Researcher: The target is an HTH arsR-type domain-containing protein from a Verrucomicrobiota bacterium: MSAIDTAKEIARIASTATLGKDVIDLLEKKVTLLTEQVTTLETQNTDLKQKVANLGQQLAGVPPKGELHPDAVRLLKLLFEHDEGLTVSETARALGISKGIAQYHYDVLLDAEMVGLRLITLMGDKLTLLLKPTGRAYLVEHGHI

The starting design is a 70-residue minibinder: SKEEIKRQIKILPQELKSFIEEFVESLESGNPFYSLRRLLKMIKYFIRQLKNLDEEEEEVEEEEEEEEEE

Folding the sequences together gives this model.
């Protein structure tokens, strides 16, 4: 049973039953279960983030020191060509790589302060990536532009 | 204190329901785990208050029965 299923069951019980002693005890037990499920999800999420980081390093190989992975460079060049900014999904599609791999490279570039985030409100909130001066300097220094 | 107990009997279940609904929405929206944990703390708090209220209600009923026997 997922955390969402547990939470919806709790909501149903709270909405439809008179909250007498037996119902309150039932809710307490189910909220305890829900708490355990949320803790497990948080642990799994942390573990998955670590695995994505490790896989990204394995897929990159060991690039020369001071150099970015070729796909990270392709991402920087793509952002250089798109002043309006692009989402992670848009860059993954344009580069022909999975969103997970694109996210890994975004995380590396964000940590290196070569890209930034901008919220663009059009018909809803849209989070896009932009090239920062450090990222542009890297492209120039290494002859990519 | 009977009036306060009767008021809380009506109010606390609605607050509990409200926090539970907010938790479901937050979980479905993928909100940060820190936010989910805070909502769970509130839900647990209101469950504890309802348990305490139920015990207080029983004590009041027992006092009324003793007065009637006199």
């Amino acid at each position: 049973m997922s955390a969402i299923d547990t939470a919806k069951e709790i909501a149903r019980i709270a909405s439809t039953a008179t909250l007498g002693k037996d119902v309150i005890d039932l809710l307490e037990k189910k909220v305890t279960l829900l708490t355990e499920q949320v803790t497990t999800l948080e642990t799994q999420n942390t573990d998955l983030k670590q695995k994505v980081a490790n896989l990204g390093q394995q897929l990159a190989g060991v690039p020369p020191k001071g150099e970015l992975h070729p796909d990270a460079v392709r991402l920087l060049k793509l952002l250089f060509e798109h002043d309006e900014g692009l989402t992670v999904s848009e860059t993954a599609r344009a580069l022909g790589i999975s969103k997970g791999i694109a996210q890994y490279h975004y995380d590396v570039l964000l940590d290196a302060e070569m890209v930034g985030l901008r919220l663009i409100t059009l018909m809803g909130d849209k989070l896009t990536l932009l090239l920062k001066p450090t990222g542009r300097a890297y492209l120039v220094e290494h002859g990519h532009i | 204190s009977k009036e306060e107990i009767k008021r809380q009997i009506k109010i606390l279940p609605q607050e509990l329901k409200s926090f539970i609904e907010e938790f479901v929405e937050s979980l479905e929206s993928g909100n940060p785990f820190y936010s989910l944990r805070r909502l769970l703390k509130m839900i647990k708090y209101f469950i504890r208050q309802l348990k305490n209220l139920d015990e207080e209600e029983e004590e009041v009923e027992e006092e009324e029965e003793e007065e009637e026997e006199e």

How does it sit?

Modeller: Two binder helices lie against the target's helical N-terminal region. The first covers target A3 to L19, and the second runs along target I24 to N45. The contact is mostly hydrophobic, with salt bridges to target K8, E28 and E42. All structures and binding changes here are computed predictions, not lab measurements. Each mutant is compared with the template, the best binder so far.

Researcher: Binder P13 rests against target L19. How would affinity compare with P13A?

Modeller: Predicted affinity is far lower. Alanine still touches target L19, and binder E28 picks up target I4, so the contacts don't explain the drop.

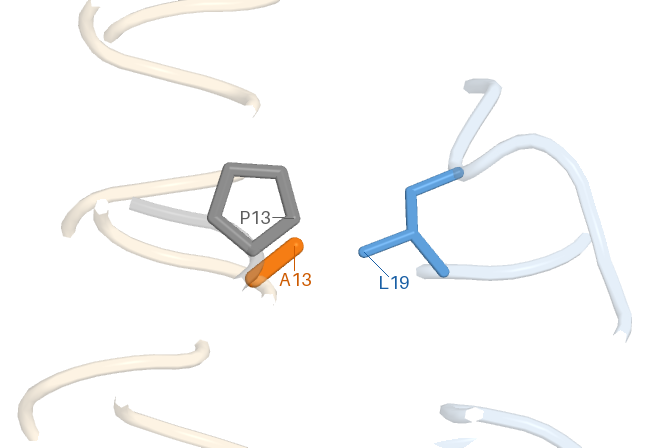
P13A beside target L19, with the old side chain gray, the new one orange and target residues blue. The close-ups each come from a single predicted structure, whose polar contacts are dashed; the discussion ignores those that don't recur across predictions.

Researcher: Binder F23 packs against target A7 and L34. Would an F23M mutant bind better or worse?

Modeller: Worse, in the prediction. Methionine finds no stable contact, and the binder shifts, rearranging its grip around target A3, I4 and A7 and letting go of L19. The rigid ring probably braces the binder in a way a flexible chain cannot.

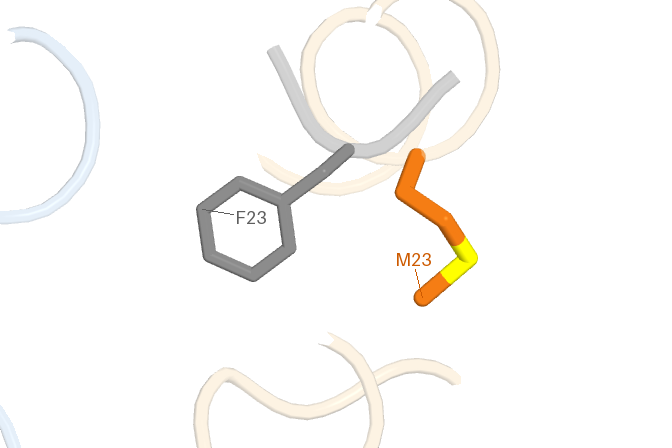
F23M, with the old binder laid onto the new pose.

Researcher: Binder K17 lies against target S15. Is binding lost with K17R?

Modeller: Yes, predicted binding declines. Arginine keeps that contact, touches target A14 and hydrogen-bonds to its backbone. The added contacts leave the decline unexplained.

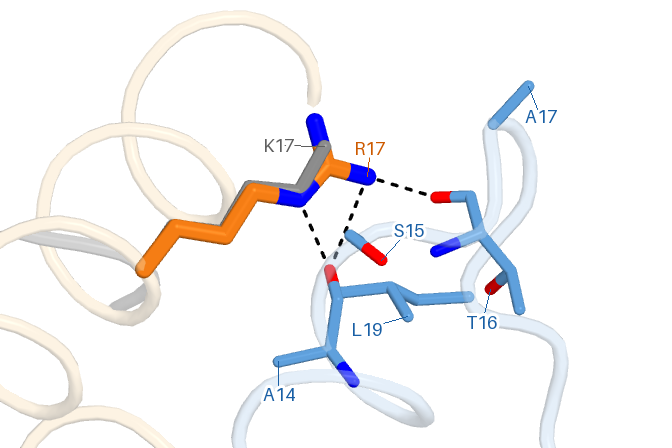
K17R with target A14, S15, T16, A17 and L19.

Researcher: Binder R37 forms a salt bridge with target E42, L40 touches target L34, T35 and V38, and I43 touches target V31. Does a mutant with R37Q, L40V and I43Q retain less affinity?

Modeller: Yes, far less is predicted, and no reliable pose emerges. Losing a charge pair, shortening a leucine and making a hydrophobic contact polar could each contribute.

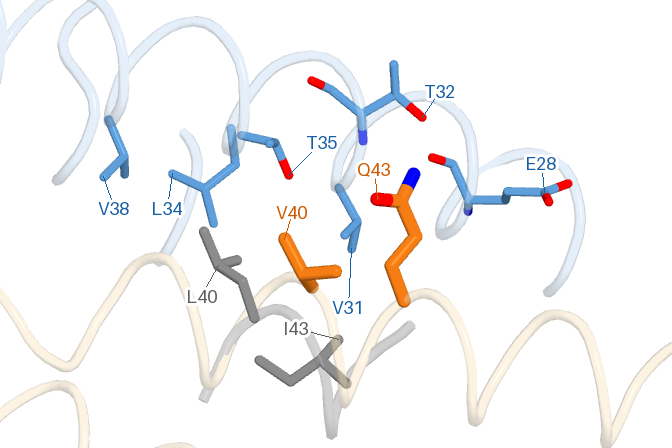
I43Q and L40V with target E28, V31, T32, L34, T35 and V38.

Researcher: Does I43A alone, at that contact with target V31, weaken or strengthen binding?

Modeller: It weakens predicted binding sharply, again leaving the pose uncertain. Isoleucine's hydrophobic bulk probably fills space against target V31 and may also support the binder's fold.

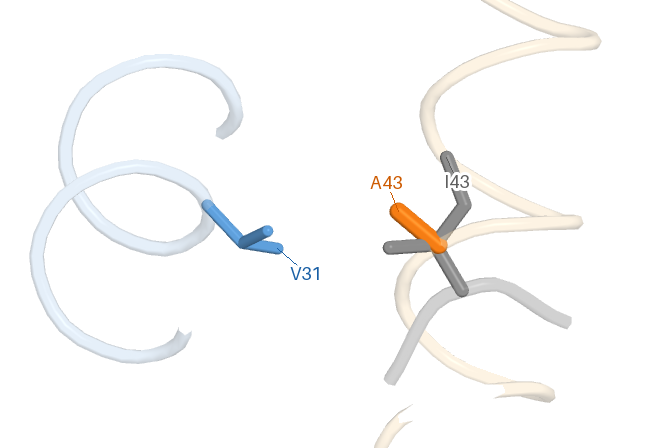
I43A beside target V31.

Researcher: Binder D54 only grazes target K21. How would affinity compare with D54Y?

Modeller: Predicted affinity is higher, so this becomes the template. Tyrosine lies across target L19, G20 and K21 and hydrogen-bonds to the L19 backbone, while binder K51 gains a salt bridge with target D25. The ring probably extends the interface onto a loop that aspartate is too short to cover.

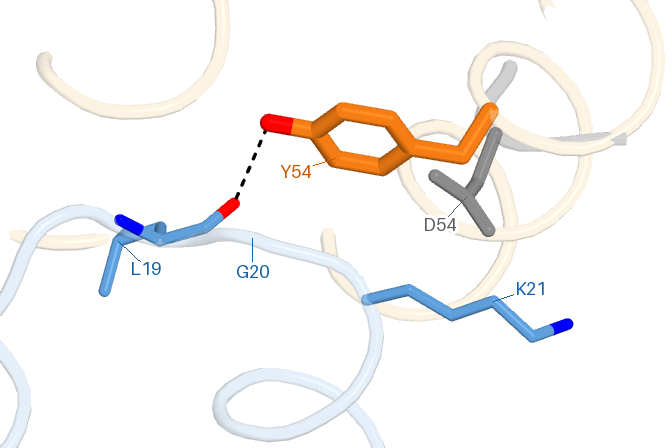
D54Y with target L19, G20 and K21.

Researcher: Next come F23L, P32M and Y54N together. Binder F23 touches target A7 and L34, P32 has no regular partner, and Y54 holds that loop. Better or worse?

Modeller: Worse; predicted binding drops. L23 keeps only target L34, N54 merely brushes the loop, and the bridge to target D25 goes. M32 reaches target Y106 and L117, but the two missing rings may outweigh that.

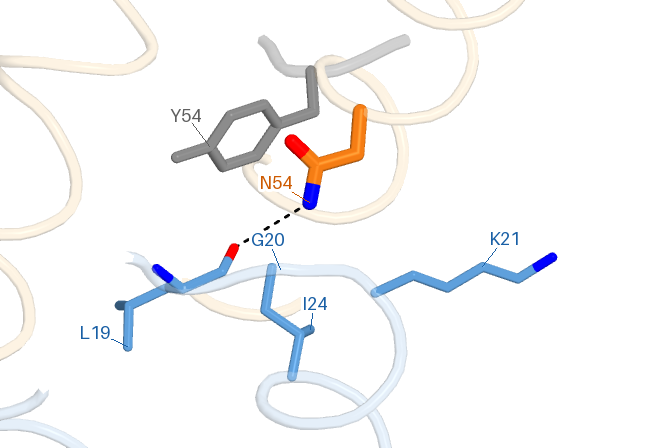
Y54N with target L19, G20, K21 and I24.

Researcher: Is binding lost with E22D, V24I and Y54F? Binder E22 makes no lasting contact, V24 touches target A7, and Y54 has its hydrogen bond to target L19.

Modeller: Yes, it is expected to decline. Binder D22 remains unengaged and I24 adds target K8. F54 touches target L19, G20 and I24 without the hydrogen bond, and the bridge to target D25 disappears. The missing hydroxyl is a plausible cause, though not isolated here.

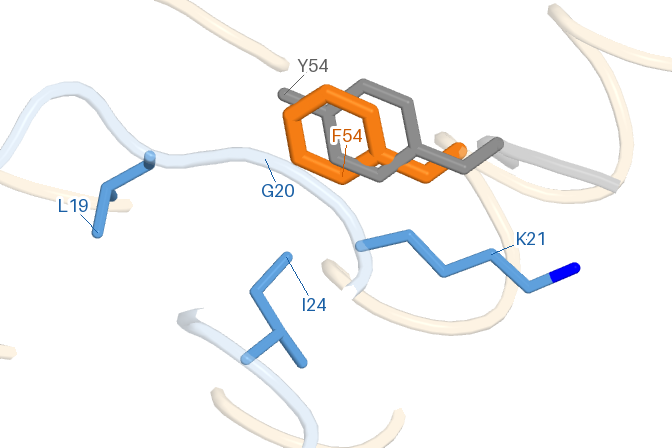
Y54F with target L19, G20, K21 and I24.

Researcher: Binder F23 sits on target A7 and L34, E28 touches target I4 and pairs with K8, and F33 covers target V38, L41, E42 and N45. Does F23A with E28D and F33Y retain less affinity?

Modeller: Yes, much less by prediction, with no dependable placement. Stripping the ring from position 23 is a suspect, but so are the shorter acid and the added hydroxyl.

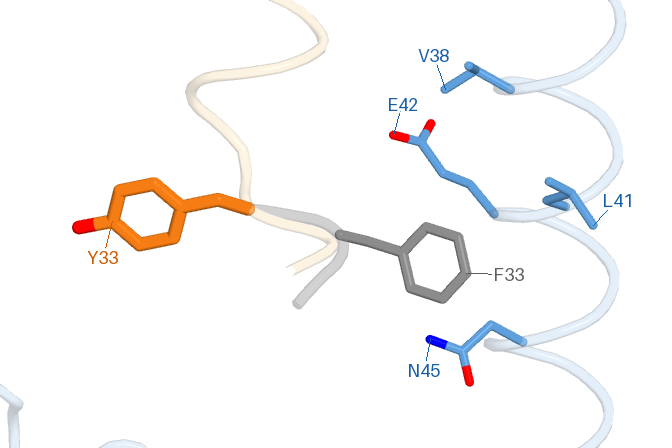
F33Y with target V38, L41, E42 and N45.

Researcher: Do L16V, E22F and I43E weaken or strengthen binding? Binder L16 skims target L19, I24 and L27, E22 has no steady partner, and I43 meets target V31.

Modeller: They greatly weaken modelled binding, and the pose is unresolved. A charge against target V31 is probably costly, in keeping with I43A, although the other changes may contribute.

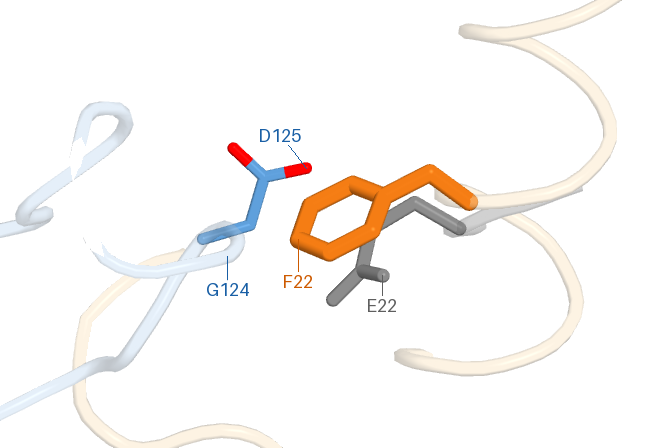
E22F near target G124 and D125.

Researcher: Binder P32 is in the loop between the helices, without a lasting target contact. How would affinity compare with P32N?

Modeller: Predicted affinity is roughly unchanged, and the template stays. Asparagine finds no steady partner either, and the loop seems to accommodate it.

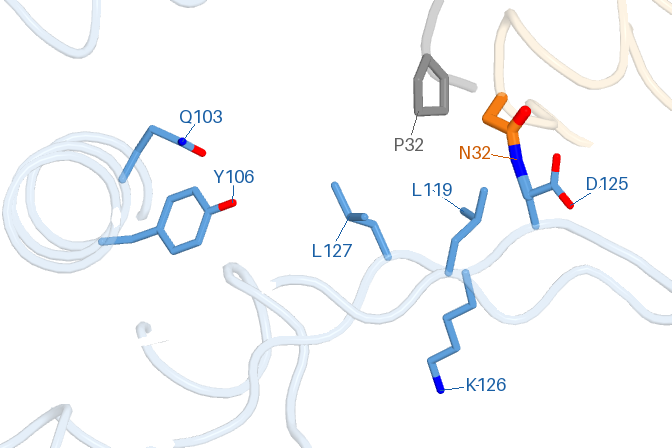
P32N near target Q103, Y106, L119, D125, K126 and L127.

Researcher: In the template, binder L40 packs against target L34 and V38. Would L40Y bind better or worse?

Modeller: Far worse, as modelled. Tyrosine touches target T35 and V38 but leaves L34, and binder K44 loses its packing and hydrogen bond with target T35. The larger, more polar side chain probably fits poorly between the helices.

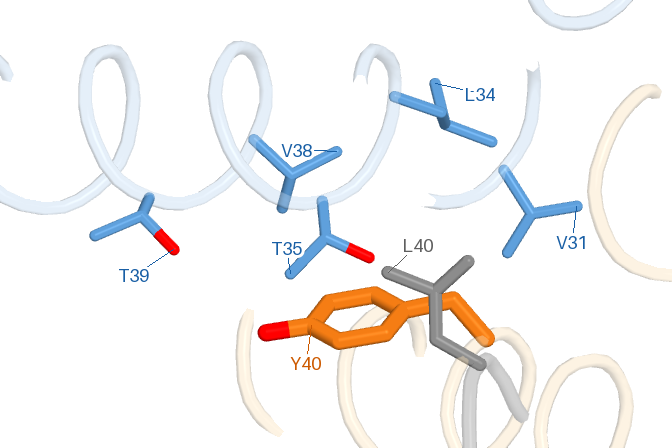
L40Y with target V31, L34, T35, V38 and T39.

Researcher: Is binding lost with P13G, K17R and L27M? Binder P13 touches target L19, K17 now touches target A14, and L27 covers target A3 and I4.

Modeller: No, predicted binding is gained, and all three join Y54 in the template. R17 hydrogen-bonds to the backbone of target A14, T16 and A17 and packs against A14 and L19. G13 hardly reaches target L19, and M27 keeps leucine's partners. The bridge to target D25 and Y54's packing on target L19 are lost. Glycine may give arginine room, but no change earns the credit individually, and K17R alone scores worse in the starting design.

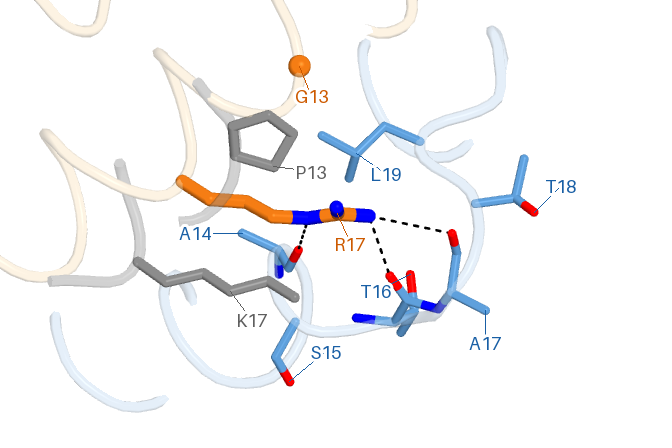
K17R and P13G with target A14, S15, T16, A17, T18 and L19.

Researcher: Binder V24 meets target A7 and K8, L39 has no stable contact, and L40 meets target L34 and V38. Does V24F with L39S and L40K retain less affinity?

Modeller: Yes, far less is expected, and no convincing pose forms. The ring may crowd the target helix, lysine brings charge to a hydrophobic patch, and serine may loosen the binder's fold. Their effects can't be separated.

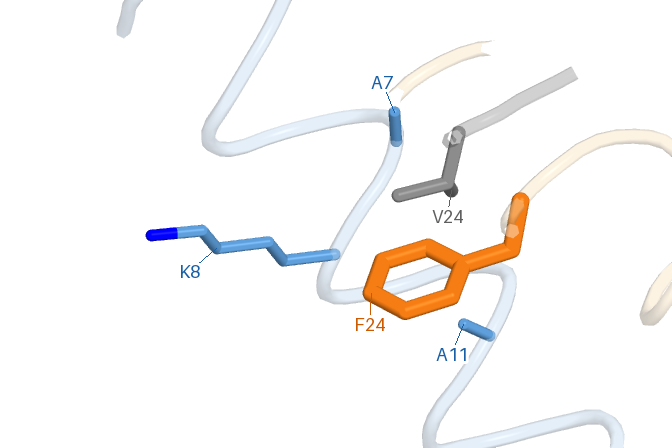
V24F with target A7, K8 and A11.

Researcher: Do L16Y, L39Y and L50F weaken or strengthen binding? Binder L16 lightly touches target L19, I24 and L27, L39 has no regular partner, and L50 rests on target I24.

Modeller: They weaken it greatly in the prediction. Y16 packs against target A14, L19 and L27, F50 adds target L19, and Y39 stays unengaged. However, R17 loses its hold on target A17 and L19, and F33 loses target V38. The added bulk may displace better contacts.

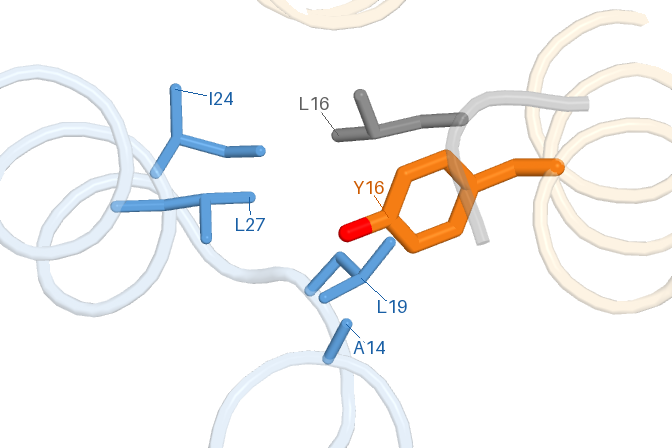
L16Y with target A14, L19, I24 and L27.

Researcher: How would affinity compare with just L39E, where the leucine has no steady target contact?

Modeller: Predicted affinity is lower. Glutamate has none either, and binder I20 even gains target A14, so the contacts offer no explanation. Leucine may help hold the binder together.

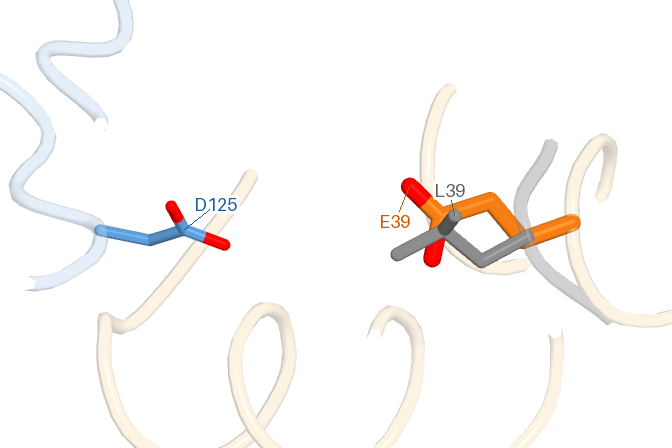
L39E near target D125.

Researcher: Binder K44 packs against target V31 and T35 and hydrogen-bonds to T35. Would K44M bind better or worse?

Modeller: Neither; it is predicted to be about the same, so the template keeps lysine. Methionine packs against target E28 and V31, perhaps making up for the lost hydrogen bond.

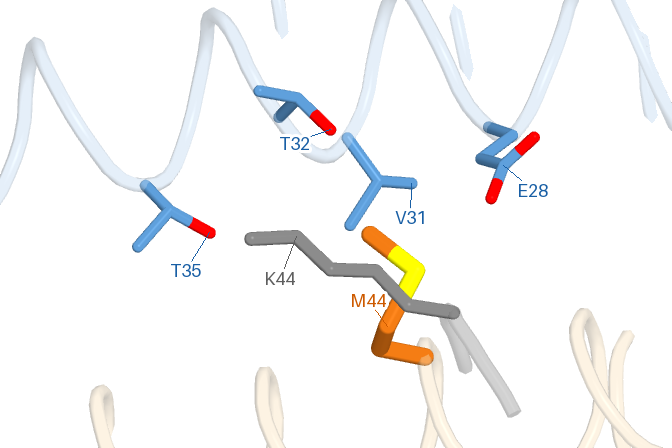
K44M with target E28, V31, T32 and T35.

Researcher: Which design comes out best overall?

Modeller: The one carrying P13G, K17R, L27M and D54Y, with a confidently modelled interface and better predicted binding than the start: SKEEIKRQIKILGQELRSFIEEFVESMESGNPFYSLRRLLKMIKYFIRQLKNLYEEEEEVEEEEEEEEEE

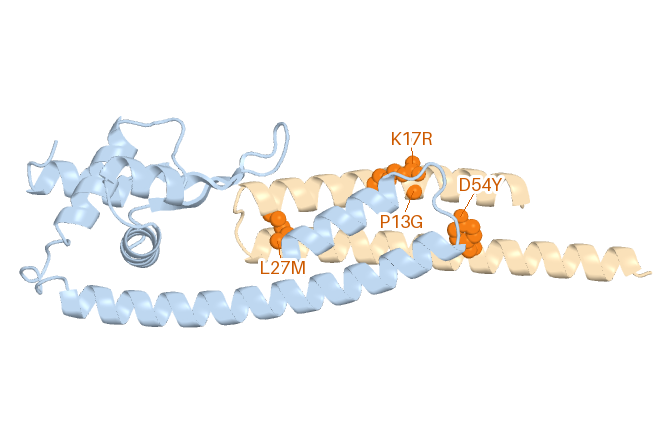
The final complex, with the target pale blue, the binder pale orange and side chains that differ from the start as orange spheres.

Researcher: What does this target want from a binder?

Modeller: The predictions favor a closely fitted hydrophobic face: phenylalanine at binder position 23 against target A7 and L34, leucine at 40 against target L34 and V38, and isoleucine at 43 against target V31. Binder I20, V24, M27, F33, I47 and L50 complete that face, though their individual contributions are untested.

At the target loop, they favor tyrosine at binder 54, and arginine at 17 when accompanied by G13 and M27. Both hydrogen-bond to the target backbone. Salt bridges also join binder E28, R37, K51 and E58 to target K8, E42, E28 and K21, respectively.

Binder 32 tolerates asparagine and 44 tolerates methionine. The predictions argue against shrinking or charging the hydrophobic face, crowding it with extra rings, or assuming that a residue without target contacts, such as L39, is free to change.